A phenylalanine sits among leucines and isoleucines on a helical face of our target, with charged side chains around the edges of this greasy patch. The target is an archaeal metal-dependent transcriptional regulator, or possibly one domain of it. Every structure here is a computer model, and every binding outcome is a prediction drawn from those models, not a measurement.

Here is the target: MYMIKLTRGLEEYLEVLYKLKLKGKKVFRISEIARMTNVSMASVSSAIKRLHELGMVKYERYGYVELTKAGEKYAKKMYESEILIFKFLHEILGVSKNVALEDACKIEHDLSNETLEKLEKFIRKILGGNK

And here is the starting binder, 83 residues long: SKDYQEIEKVMQDFAQSDPKDPKVLREIIRRLRKILDKMGLGPDSKEGKALDRAEREVEEDPQMAALILVGVIILLLLKAKNQ

Predicted complex (target, then binder):
């Protein structure tokens, strides 16, 4: 079963929040997100409202944005997928680190969840994983 | 795109095959070289160099050859999507 894929723009917001959560920061104001993404506060507010409607973030009237459990699960799967693809490009193909980071991001956002899932399964099959 | 669909077919066929069989690996390399040529990518592209690496590994490290080929498929899917 494949989850409904969010737009690339919405995925990018979730990714930012998740990466910062991994560094210990769990809650954000709209102004902080706008500064970090170099995007207007109006655009950030609109995207956060959409993610809230989809159940991906909590958005309190007086300030703070936080990932929900569902938002964290979505972002974690996306992040793990991107890391697998990055390692593959960099470690197997010998693509330079910065290019592999950029390409892994594009691949994860641009390919469908179905294609990504099948690629990941095939990679694990070749490596002999039973997970 | 037509190139994208062709690459997906190669991926599907490879996924249904024995990835350690030298005959399978050489056939996948042959099909990917053909696609590279159609896309205007030469042997000096990173994809072309990766196919040369995979071909060198077919007999001695077929698992590495298979992994390299999956990497080439991924890079070609990205390029075909952005055409």

That phenylalanine is the target's F88. The binder lays its fourth helix across it, while its first helix and the following loop cover the target's L111, L119, F122 and I126. Mutations are always in the binder, and each variant is compared with the baseline, the best design so far.

We begin with I74->M, which is predicted to strengthen binding greatly. In the binder's fourth helix, isoleucine touches the target's F88, I107 and L119. Methionine keeps F88 and L119 and trades I107 for I85. Its longer, unbranched side chain probably settles more easily into this hydrophobic pocket. M74 joins the baseline.

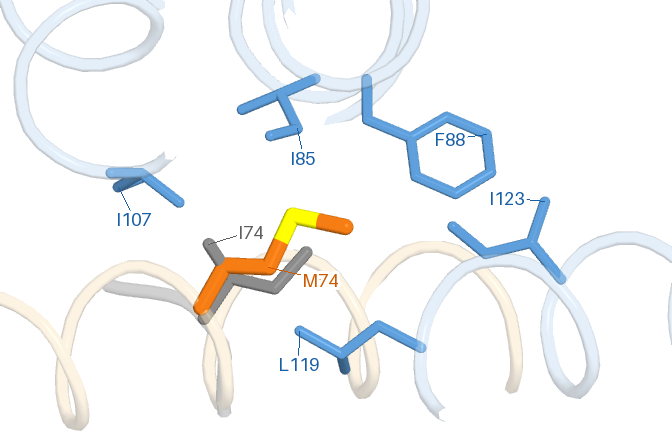
I74->M beside the target's I85, F88, I107 and L119, with the old side chain gray, the new one orange and target residues blue. Each close-up shows one of several predicted models, with close polar atoms joined by dashes; the description keeps to bonds found in a majority of the models.

With R53->F/I68->V, the modelled interaction gets weaker. R53, in the binder's third helix, donates a hydrogen bond to the backbone of the target's I92, which phenylalanine cannot do. At 68, the shorter valine still reaches the target's L93 but loses I92, as does the binder's M64. A looser hold around I92 may be the cost, though we cannot divide it between the mutations. The baseline stays.

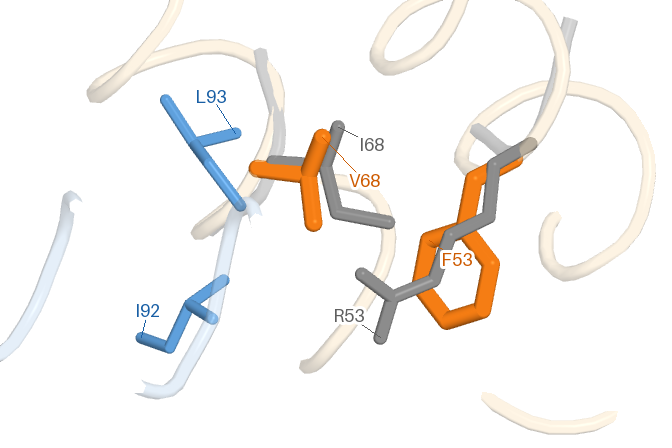
R53->F/I68->V with the target's I92 and L93.

R53->K/L67->I underperforms severely in silico and is dropped. No reliable complex emerges, so we can reason only from the old contacts. Lysine keeps the charge but may not reach the backbone of the target's I92 as arginine does. The binder's L67 rests against the target's F88, I92, I126 and L127, where isoleucine, branching close to the backbone, might fit poorly.

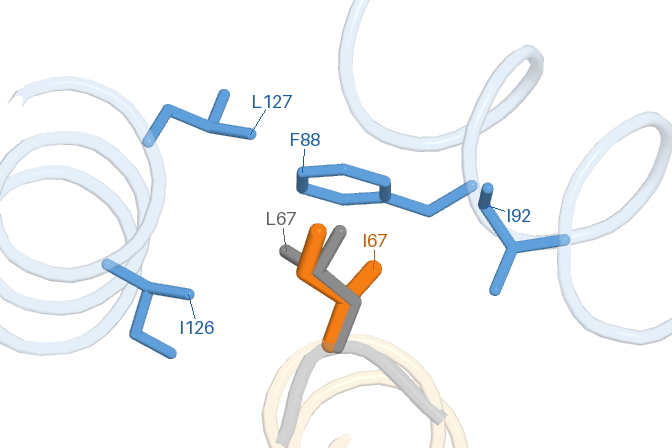
L67->I among the target's F88, I92, I126 and L127.

Next, L78->N is expected to hurt. Leucine, late in the binder's fourth helix, lies against the target's D103, K106 and I107. Asparagine keeps only I107 and hydrogen bonds to the target's D110, as do the binder's K81 and N82. These exposed bonds apparently do not repay the lost packing, so we keep leucine.

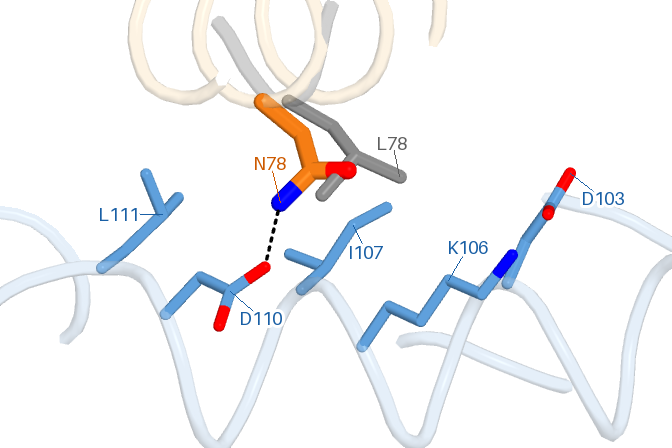
L78->N near the target's D103, K106, I107 and D110.

Y4->V/A15->V/V70->M is predicted to impair binding badly, and the baseline stands. In that baseline, the binder's Y4 covers the target's L111, A15 lies against F122 with a backbone hydrogen bond to K125, and V70 nestles among F88, F122 and I123. Shrinking the first residue could leave a gap, and enlarging the others could crowd the interface. Without a dependable model, we cannot tell which matters.

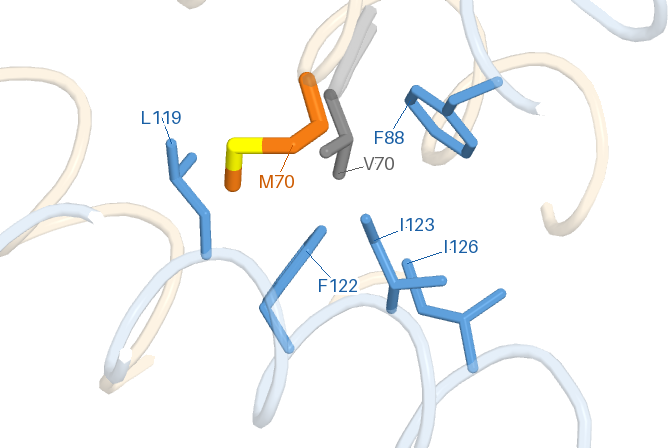
V70->M among the target's F88, F122 and I123.

For K46->V/L67->V, the modelled interaction becomes much weaker, with no trustworthy placement of the binder. Valine at 46, in the third helix, cannot make lysine's salt bridge to the target's D103. At 67, it has less reach toward the target's F88, I92, I126 and L127. Either could be responsible, and neither is kept.

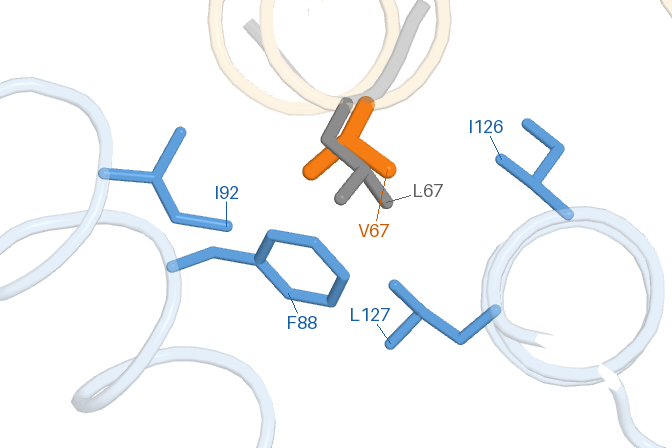
L67->V facing the target's F88, I92, I126 and L127.

M11->L leaves predicted binding about the same. Both side chains extend from the binder's first helix to the target's L119, so this contact seems content with either hydrophobic shape. Methionine stays.

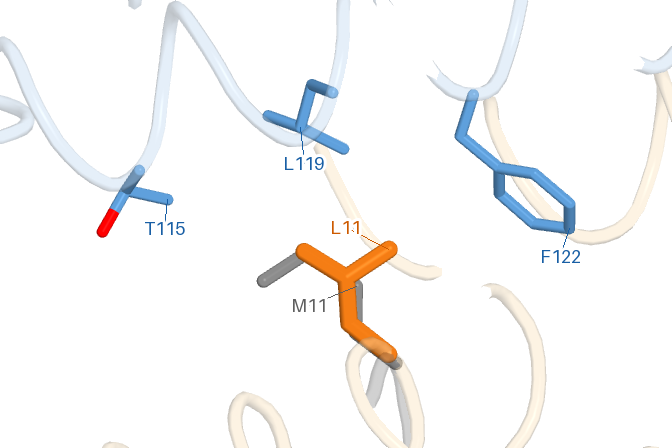
M11->L beside the target's T115, L119 and F122.

Now K46->R/L67->R/I73->V, which outperforms the baseline in silico. R46 preserves the salt bridge to the target's D103. R67 gives up I126 and L127 but still lies on F88 and I92, presumably using its hydrocarbon stem. Position 73, in the fourth helix, goes from grazing the target's L119 to resting on F122.

Elsewhere, the binder's Y4 gains the target's T115, and M11 gains K118 and F122, while V70 loses I123 and the loop loses its backbone hydrogen bonds to K125. The binder seems to have reseated itself, and no single mutation can take the credit. All three go forward.

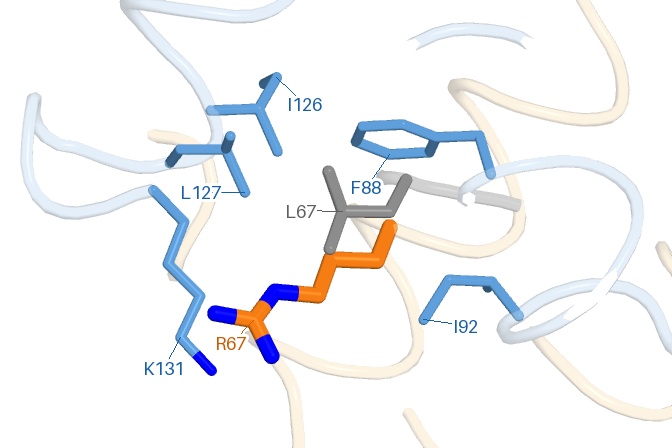
L67->R with the target's F88, I92, I126, L127 and K131.

Q63->D makes no appreciable difference to predicted binding. Glutamine, early in the binder's fourth helix, has no lasting partner in this baseline, and aspartate only brushes the target's N130. So little contact probably leaves little to gain or lose. We retain glutamine.

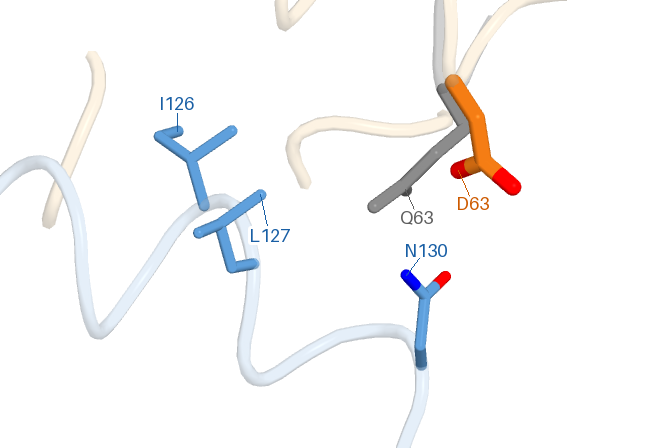
Q63->D near the target's I126, L127 and N130.

V73->H/L78->V is predicted to weaken binding sharply, and yields no convincing complex. Histidine puts a larger, polar ring where valine meets the target's F122. Valine at 78 may be too short to span the target's D103, K106 and I107. Both are plausible problems, and the baseline is unchanged.

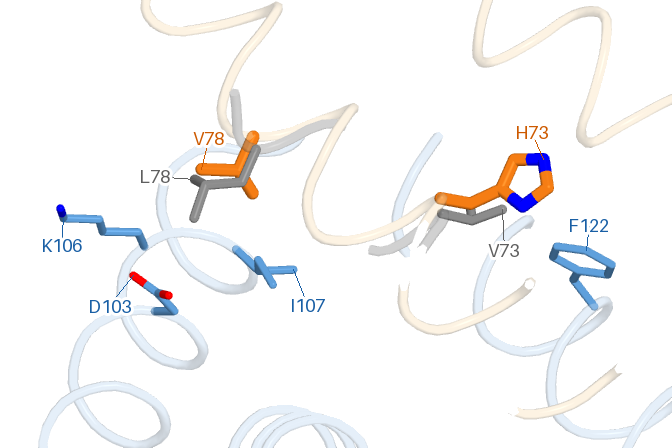
V73->H/L78->V with the target's D103, K106, I107 and F122.

S17->Y/A66->M/L78->R is expected to hurt a great deal and is set aside. The binder's S17, in the loop, and A66, in the fourth helix, only skim the target's K125 and I126, respectively, and there may be no room for larger replacements. Arginine at 78 would put positive charge where leucine meets the target's K106 and I107. No credible model emerges to test these ideas.

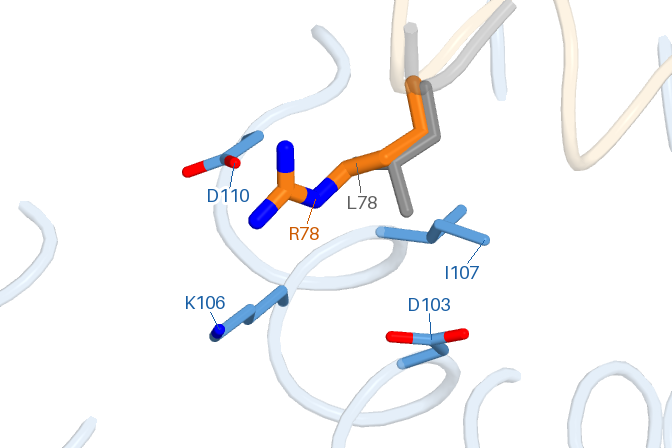
L78->R near the target's D103, K106, I107 and D110.

F14->Q/G71->Y/L78->Y underperforms in silico. Glutamine, in the binder's first helix, keeps the target's F122 but loses I126. Glycine 71, in the fourth helix, has hardly any contact, whereas tyrosine reaches the target's L89, L93 and V95 and hydrogen bonds to D103. Y78 keeps K106 and bonds to D110, but leaves D103 and I107.

The binder's P19 also loses I126, and R53 moves its hydrogen bond from the backbone of I92 to that of L93. The new contacts may come at the expense of the overall fit. We keep the baseline.

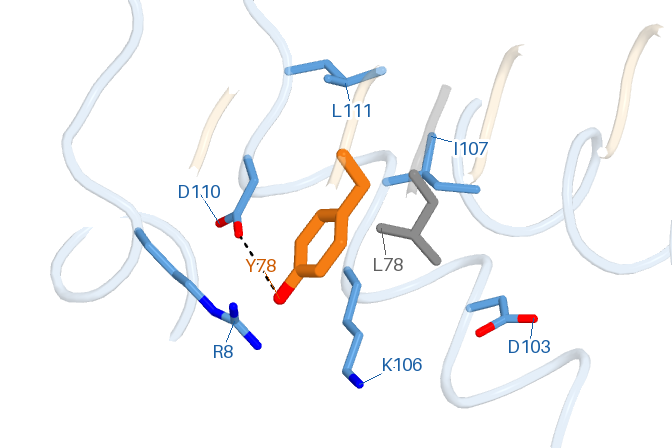
L78->Y with the target's D103, K106, I107 and D110.

A15->S/Q16->G is predicted to improve binding. In the loop after the binder's first helix, position 15 moves from the target's F122 to K121 and K125, a more polar setting that may suit serine. Position 16 has no stable contact before or after, though glycine could let the loop relax.

The binder's E8 gains a salt bridge to the target's K118, and R46 a hydrogen bond to the backbone of L93. Meanwhile, F14 loses its packing against F122 and I126, and I68 loses L93. These mixed changes do not fully explain the gain. The pair enters the baseline together.

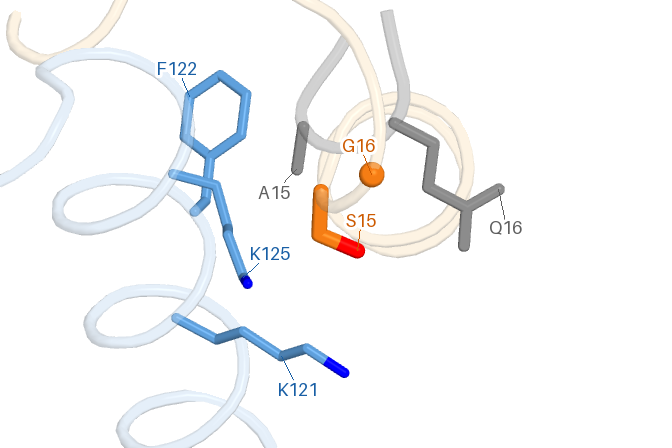
A15->S/Q16->G beside the target's K121, F122 and K125.

With Q12->D, the modelled interaction is essentially unchanged. Like glutamine, aspartate reaches from the binder's first helix to the target's K118, and it adds a salt bridge. But the binder's E8 loses its own bridge to that lysine, so one ion pair seems simply to replace another. Glutamine remains.

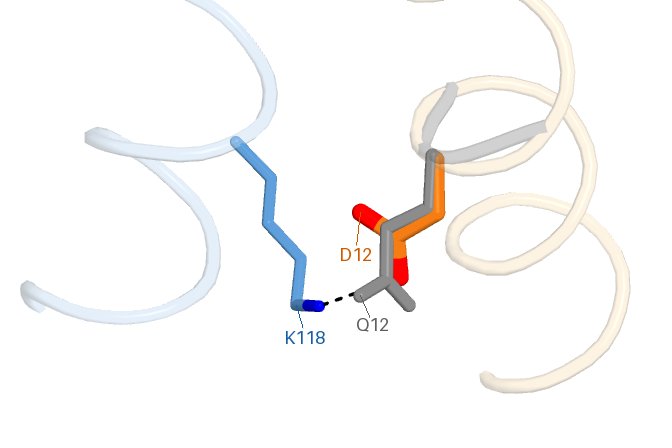
Q12->D next to the target's K118.

P19->F/L25->M/V70->N underperforms by a wide margin in silico, with no reliable complex, and is not adopted. The binder's loop proline rests on the target's I126, which L25, in the second helix, just grazes. Replacing proline may reshape the loop, while asparagine at 70 would put a polar amide among the target's F88, F122 and I123. Burying that amide is a likely cost, though it is not tested alone.

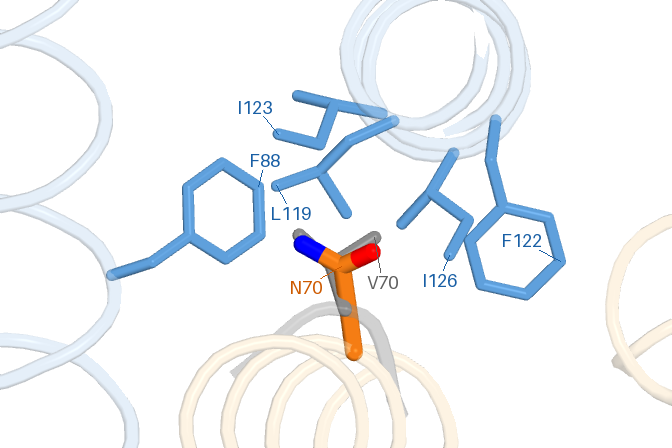
V70->N among the target's F88, F122 and I123.

F14->I/R46->E/L75->M is predicted to impair binding heavily, and the baseline holds. By now the binder's F14 has only a glancing contact with the target's F122. R46 touches V95 and hydrogen bonds to the backbone of L93, a bond glutamate cannot donate, and its negative charge might also repel D103. Methionine could disturb the fit of the binder's L75 against L89 and L93. With no dependable structure, the cause stays open.

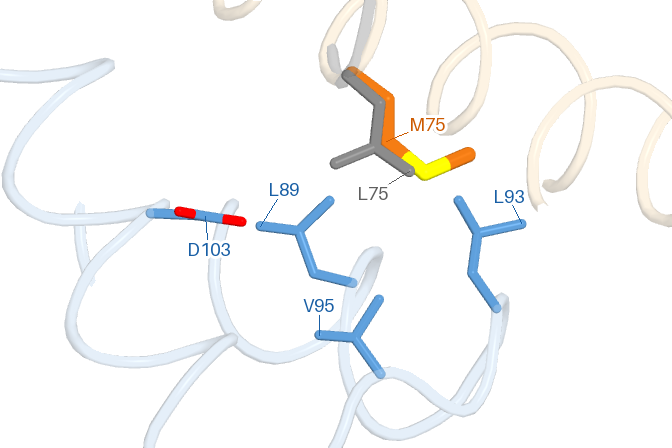
L75->M, with the variant laid onto the earlier design's pose, near the target's L89, L93, V95 and D103.

The best design therefore carries A15->S/Q16->G/K46->R/L67->R/I73->V/I74->M. It is predicted to bind far more strongly than the starting binder, and its interface is modelled with confidence.

Its sequence is: SKDYQEIEKVMQDFSGSDPKDPKVLREIIRRLRKILDKMGLGPDSREGKALDRAEREVEEDPQMAARILVGVVMLLLLKAKNQ

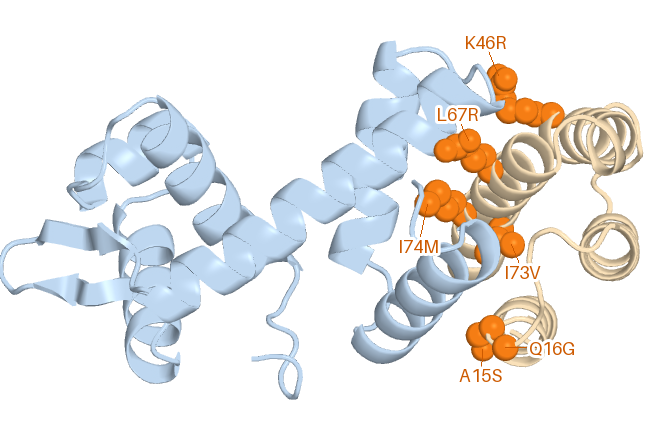
The whole final complex, with the target pale blue, the binder pale orange and side chains that differ from the start as orange spheres.

So what does this target want? The predictions favor a well-fitted hydrophobic face on the binder's fourth helix. The clearest evidence is for flexible methionine at 74, against the target's I85, F88, L89 and L119. Around it they favor compact valines at 70 and 73 against F122, isoleucine at 68 against I92, and leucine at 75 against L89 and L93. Position 78 appears to want leucine across D103, K106 and I107, since every variant replacing it fares worse.

At the edges, the models favor arginines at binder positions 46, 53 and 67, which in the best design hydrogen bond to the target's backbone at L93, I92 and K131, respectively. On the binder's first helix, they favor tyrosine at 4 against L111 and T115, methionine or leucine at 11 against L119, and one acidic partner for K118. The loop does well with small residues at 15 and 16 and proline at 19.

The predictions argue against trading the packing at 78 for hydrogen bonds to D110. More tentatively, because these mutations come with others, they argue against isoleucine or valine at 67, larger or polar residues at 70 and 73, and giving up the positive charge at 46 or the arginine at 53.